# Designing a minibinder against an HTH-type transcriptional regulator

The target, an HTH-type transcriptional regulator from Bacillota: MNQKEKLENARARFIDSMAQNMNLYGITPSVGRLYGLLYFNQQPMTLDSMKDELGMSKTSMSTSVRQLQELKMVEKVWKKGTRKDLYQSLDDWYETFSDLFSVKWRAGISLNMTTIERNLKELEEIIEDSETSLEIKEAAKMDKEKLMYALEYYDWLTRLVDSIESKEIFDFIPKQVDKS

The starting binder, 66 residues long: SKRAISDEELFKLFELFDKIGNYMFDNGDLYVAARKSEEGKRKLKKFFDMMDEMLEFLMKLIKANQ

Folding the sequences together gives this model.
């Protein structure tokens, strides 16, 4: 496989991954293809150009562009010498994709931590109850220790997400330099 | 000198992150469920298996960059 084919395959996988992640926002695969077109295009495009490339209706294209604007994935730009609105993708795809998955990770982390905290309160009540057997209290203390460790684990996961959002992870794994 | 991450490697990392994020969101009681049932223990193990895969891949990328 030559280097051009490797690049094209990587782009196709990126577009497919974007379409799958965009479903959390109710975005169809056709909107994902629109984003891919704008991302890999070297120049901003008009609605008519985008419509023609993708074979979409004008109404469908306008709706899709608006959805991408609301997600901060596409922006309207002005170019000297034209009166038509031009559109281009915002930022590189890394920033867009990292923002989408970070929202899901933080939601999942928060949900799990809340459930743990609720159960820690229940375990404390068992430990403090004078009518509860020593055997049951010791089991509750052991469970409490394990759940406290789980909170530390989720705190660490939060720091992992923070490093990805801040792009600090690229201090350890640099991106390839753009040769444009 | 450091080796830059390729687009293919970056997409793989994001696929792994996405899978884990979805799993955590769909299963908000992983550690608590594991204390309550064998099914909960299997769910937690699956979470750790996905985390292990992602972390192994991430560490490989970091090591190659050193």
């Amino acid at each position: 496989m030559n280097q051009k084919e490797k690049l094209e395959n990587a782009r196709a996988r990126f577009i497919d991954s974007m379409a799958q992640n965009m479903n959390l926002y109710g975005i169809t695969p056709s909107v994902g293809r629109l984003y891919g077109l704008l991302y890999f295009n070297q120049q901003p495009m008009t609605l008519d150009s985008m419509k023609d490339e993708l074979g979409m209706s004008k109404t469908s294209m306008s709706t899709s562009v608006r959805q991408l604007q609301e997600l901060k994935m596409v922006e309207k730009v002005w170019k000297k010498g034209t009166r038509k609105d031009l559109y281009q993708s915002l930022d590189d795809w890394y920033e867009t994709f990292s923002d989408l998955f970070s929202v899901k990770w933080r939601a999942g982390i928060s949900l799990n931590m809340t459930t743990i905290e609720r159960n820690l309160k229940e375990l404390e009540e068992i430990i403090e109850d004078s009518e509860t057997s020593l055997e049951i209290k010791e089991a509750a203390k052991m469970d409490k220790e394990k759940l406290m460790y789980a909170l530390e684990y989720y705190d660490w996961l939060t720091r992992l997400v923070d490093s990805i959002e801040s792009k600090e992870i690229f201090d350890f794994i640099p991106k390839q330099v753009d040769k444009s | 000198s450091k080796r830059a991450i390729s687009d293919e490697e970056l997409f793989k990392l994001f696929e792994l992150f996405d899978k884990i994020g979805n799993y955590m969101f769909d299963n908000g009681d992983l550690y608590v469920a594991a204390r309550k049932s064998e099914e909960g223990k299997r769910k937690l193990k699956k979470f750790f298996d996905m985390m292990d895969e992602m972390l192994e891949f991430l560490m490989k990328l970091i090591k190659a960059n050193q």

The site is mostly helical. The binder's first helix lies along the target's aromatic W93, Y94, F97, F101 and W105. The following loop and second helix meet target N112, T115 and a surface running from D143 to Y154. The third helix touches target Y153, W156 and L157, and both ends of the binder lie by the target loop I173 to Q176.

All structures and changes in binding here are predictions, not measurements. Each mutant is made from the best design so far, the incumbent, and compared with it.

1. Binder E8 has no steady target contact, L10 rests on target W93 and Y94, and L30 makes a backbone hydrogen bond to target N112. After E8K, L10V and L30I, is the binder predicted to attach better? No, less well. V10 keeps only Y94, and I30 just grazes N112. A shorter side chain and a lost hydrogen bond could both contribute, but the edits are not separated.

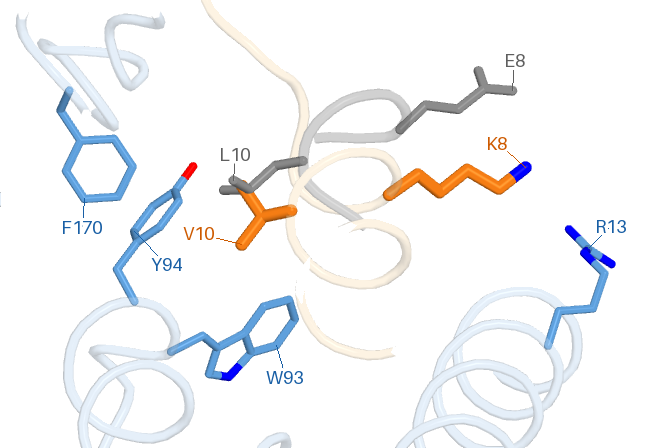
L10V and E8K with target R13, W93, Y94 and F170; old side chains are gray, new ones orange and target residues blue. Throughout, dashed lines are the polar contacts of just the one model drawn; some don't hold up in repeat predictions, and the text doesn't count them.

2. Binder V32, in the second helix, nestles against target T115, I116 and N119. Should we expect V32K to boost binding? No, expect a steep decline. The mutant cannot be placed reliably on the target. A long, charged lysine probably fits poorly in this snug, partly nonpolar spot.

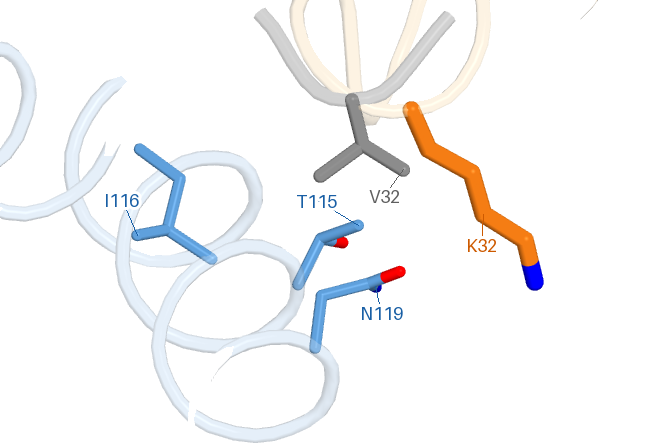
V32K, laid onto the incumbent's pose, with target T115, I116 and N119.

3. Binder G21 brushes target K104 and W105, F25 lies on target A107, and the G28 backbone bonds to target T115. Do G21H, F25L and G28L weaken predicted binding? Yes, greatly. No convincing bound arrangement emerges. Replacing glycines so near the target may cause crowding, though no single edit can be blamed.

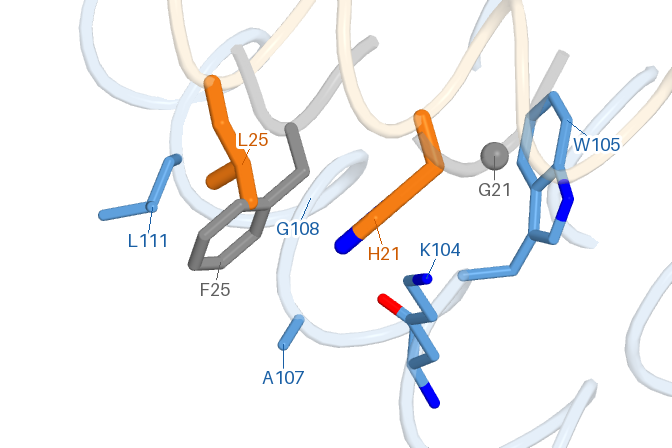
G21H and F25L with target K104, W105, A107 and G108.

4. Binder D18, in the first helix, forms a salt bridge with target K104. Is the D18M mutant predicted to be a poorer binder than the incumbent? No, a better one, and it becomes the incumbent. Methionine still touches K104 and reaches target L24 and Y25, while binder K19 and N22 also engage L24. Covering this largely nonpolar patch appears to be worth more than the salt bridge.

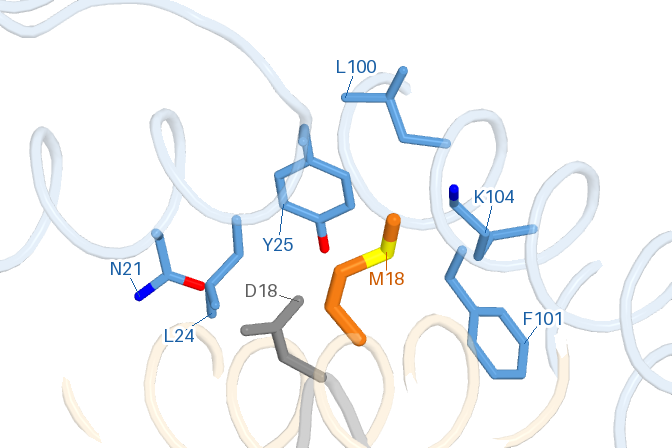
D18M with target L24, Y25 and K104.

5. Binder L10 now touches target Y94 and F170, and E15 skims target N21 and L24. Binder M24 fits against target W105, G108 and I109, its backbone bonded to N112. With L10Y, E15H and M24W, does the modelled binder attach better? No, far less well. Its position on the target becomes uncertain. Every edit adds a ring, so crowding is plausible, particularly at positions 10 and 24.

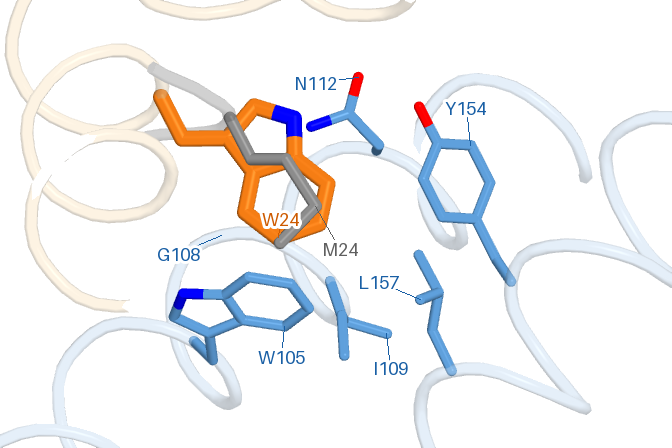
M24W with target W105, G108, I109 and N112.

6. Binder Y31, in the second helix, leans on target A150 and Y154. Should we expect Y31R to strengthen binding? No, expect a decline. Arginine touches target I116 and A150 but loses Y154, suggesting that a flexible, charged chain is a poor substitute for a ring here.

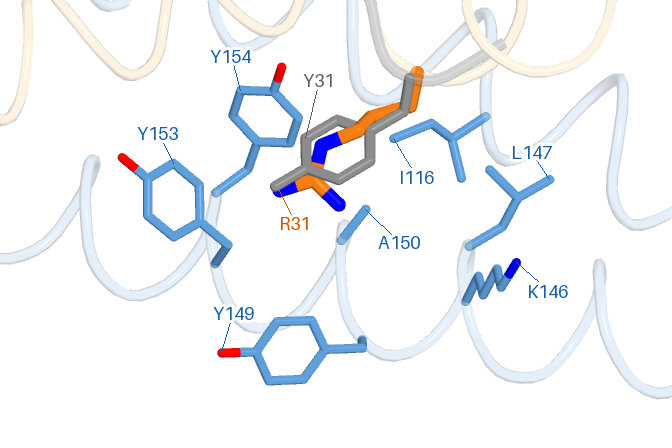
Y31R with target I116, A150 and Y154.

7. Binder D29, in the loop after the first helix, lightly touches target N112 and T115. Does D29I make for a weaker binder in the prediction? Yes, weaker. Isoleucine settles against T115, but binder M24 and N27 lose their backbone hydrogen bonds to N112. The aspartate may help shape the loop for those bonds.

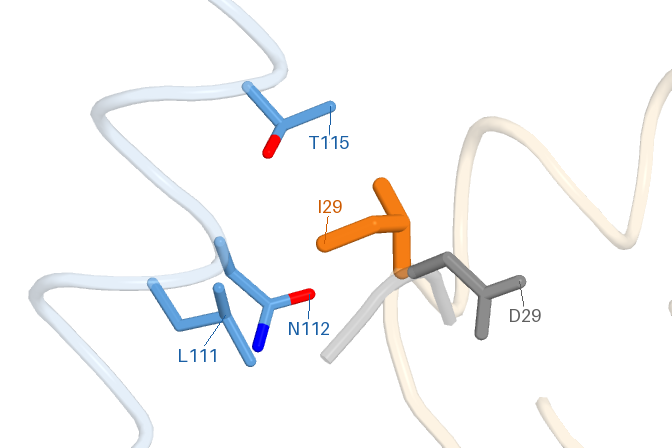
D29I with target L111, N112 and T115.

8. Binder R35, in the second helix, forms a salt bridge with target D143 but sits near the target's positive K146. Is R35L expected to bind more poorly than the incumbent? No, better, and the edit is kept. Leucine lies against target D143, K146 and L147. It probably relieves charge repulsion while adding nonpolar contact.

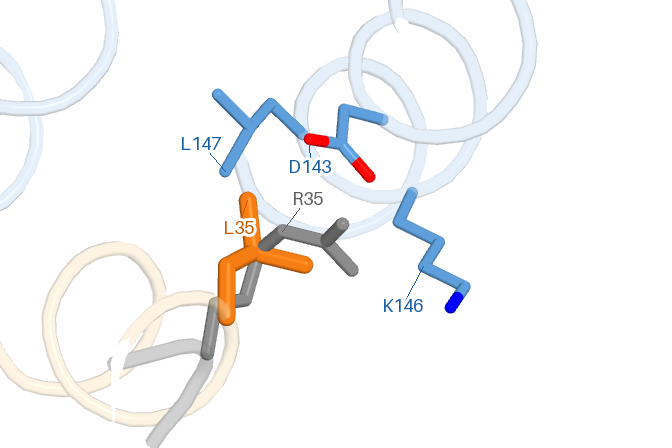
R35L with target D143, K146 and L147.

9. Binder G28 bonds through its backbone to target T115, Y31 touches target I116, A150 and Y154, and V32 meets target T115, I116 and N119. After G28P, Y31F and V32S, is attachment predicted to improve? No, it is about as before, so the incumbent stays. Proline keeps the bond and adds target L111, phenylalanine trades I116 for target Y149 and Y153, and serine hydrogen-bonds to N119. The edits may each be neutral or may offset one another.

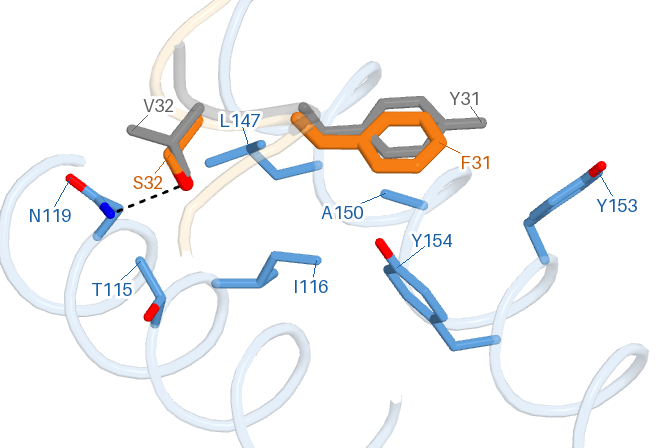
Y31F and V32S with target I116, N119, A150, Y153 and Y154.

10. Binder G28 still offers target T115 its backbone hydrogen bond. Should we expect a boost from G28P alone? No, expect little change, and glycine stays. Proline again keeps the bond and touches target L111. The loop seems to tolerate its rigid ring without profiting from it.

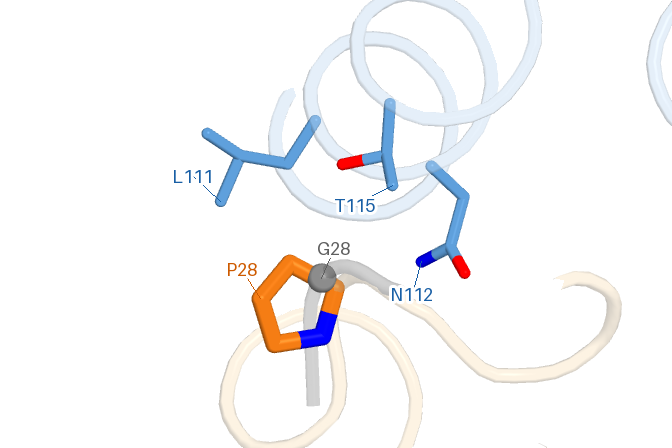
G28P with target L111, N112 and T115.

11. Binder A4 touches target K175 and Q176, F11 sits among target M18, N21, W93 and F97, and Y31 meets target I116, A150 and Y154. Do A4G, F11M and Y31F weaken computed binding? No, they strengthen it, and all are carried forward. G4 makes only glancing contact. M11 keeps the old partners and adds target S17 and a backbone hydrogen bond to N21. F31 lies among target Y149, A150, Y153 and Y154, and binder E8 gains a salt bridge with target R13. Flexible methionine may seat the first helix better, but the credit belongs to the set.

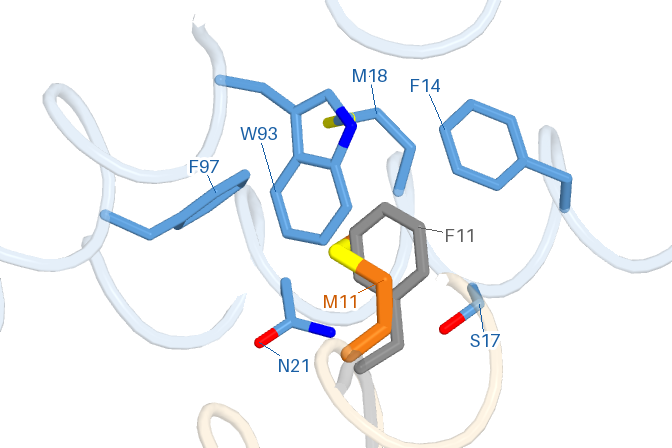
F11M with target S17, M18, N21, W93 and F97.

12. Q66, at the binder's C-terminus, hydrogen-bonds to the backbone of target F172. Is the Q66N mutant predicted to be a poorer binder? No, a roughly equivalent one, and it is not adopted. The shorter asparagine finds no lasting contact, so this terminal bond probably contributes little.

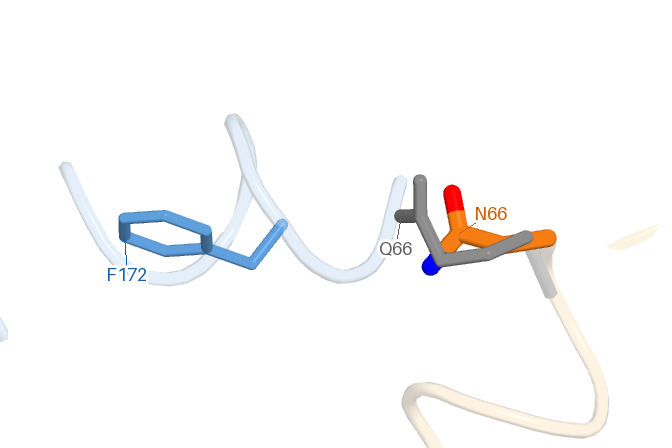
Q66N with target F172.

13. Binder M18 covers target L24, Y25 and K104, F31 meets target Y149, A150, Y153 and Y154, and M54 grazes target W105 and L160. After M18E, F31V and M54Y, is the binder expected to attach better? No, much less well. Glutamate touches target Y25 and F101 but leaves L24 and K104, valine loses Y149 and Y153, and Y54 makes scant contact. Restored charge at 18 and the missing ring at 31 are both plausible causes.

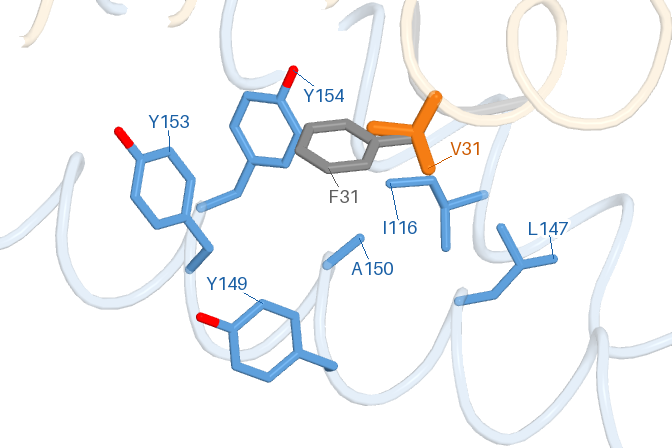
F31V with target I116, Y149, A150, Y153 and Y154.

14. Binder M18 remains against target L24, Y25 and K104. Should we expect M18Q to boost binding? No, expect about the same, and methionine stays. Glutamine keeps L24 and Y25 and hydrogen-bonds to the latter. A fairly long, uncharged side chain seems sufficient, even a polar one.

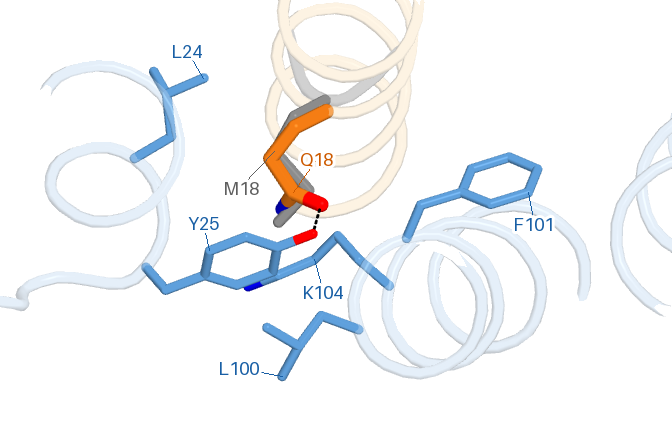
M18Q with target L24, Y25 and K104.

15. Binder I5 touches target F170, I173 and K175, with backbone bonds to P174 and Q176. Binder K19 meets target L24, and L35 meets target D143, K146 and L147. Do I5V, K19E and L35F weaken predicted binding? No, it is essentially unchanged, and the incumbent stands. Valine retains I173 and the backbone bonds, while E19 and F35 keep their predecessors' partners, which may explain the tolerance.

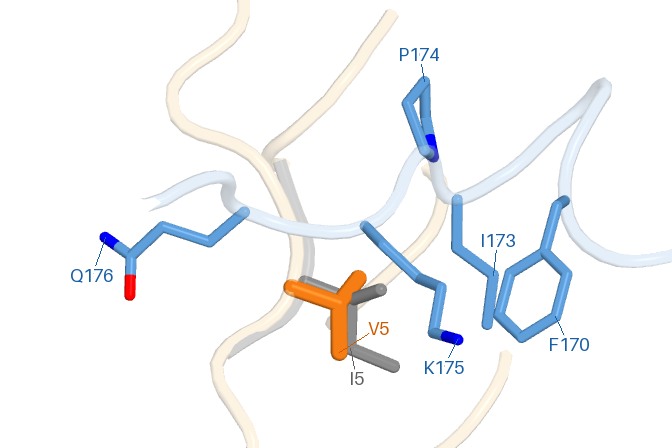
I5V with target F170, I173, P174, K175 and Q176.

16. Binder L61, in the third helix, rests on target I173. Is L61M a poorer binder than the incumbent in the prediction? No, an equivalent one, and leucine stays. Methionine touches the same residue, so either nonpolar chain appears adequate.

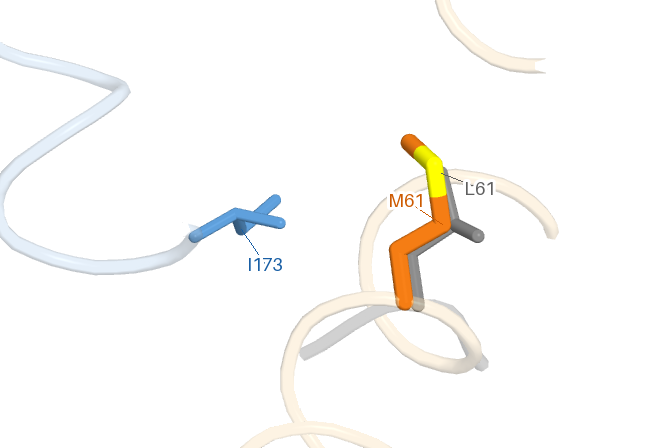
L61M with target I173.

The best design is mutant 11, which carries A4G, F11M, D18M, Y31F and R35L. It has a confidently modelled interface and is predicted to bind far better than the start.

Its sequence: SKRGISDEELMKLFELFMKIGNYMFDNGDLFVAALKSEEGKRKLKKFFDMMDEMLEFLMKLIKANQ

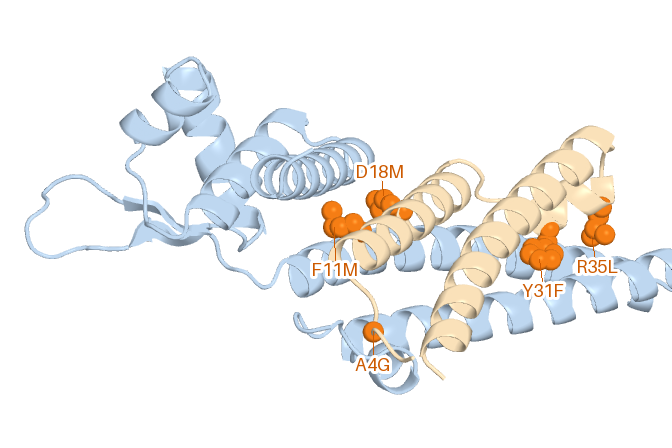
The whole final complex, with the target pale blue, the binder pale orange and side chains that differ from the start as orange spheres.

The predictions favor a broad nonpolar face over the target's aromatic residues. Binder L10, M11, F14, F17, I20 and M24 supply it along the first helix, though none is tested alone. The clearest gains come from exchanging salt bridges for uncharged contact: methionine, or equally glutamine, at binder position 18 against target L24 and Y25, and leucine at 35 beside target K146 and L147.

They also favor an aromatic ring at binder position 31, a small uncharged residue at 32, and a loop that keeps D29 and its backbone bonds to target N112 and T115. Binder positions 61 and 66 accept conservative edits, and 28 accepts proline. The predictions argue against positive charge at 31 or 32 and isoleucine at 29. Less certainly, because those edits come in groups, they discourage negative charge at 18 and added bulk at 10, 21 or 24.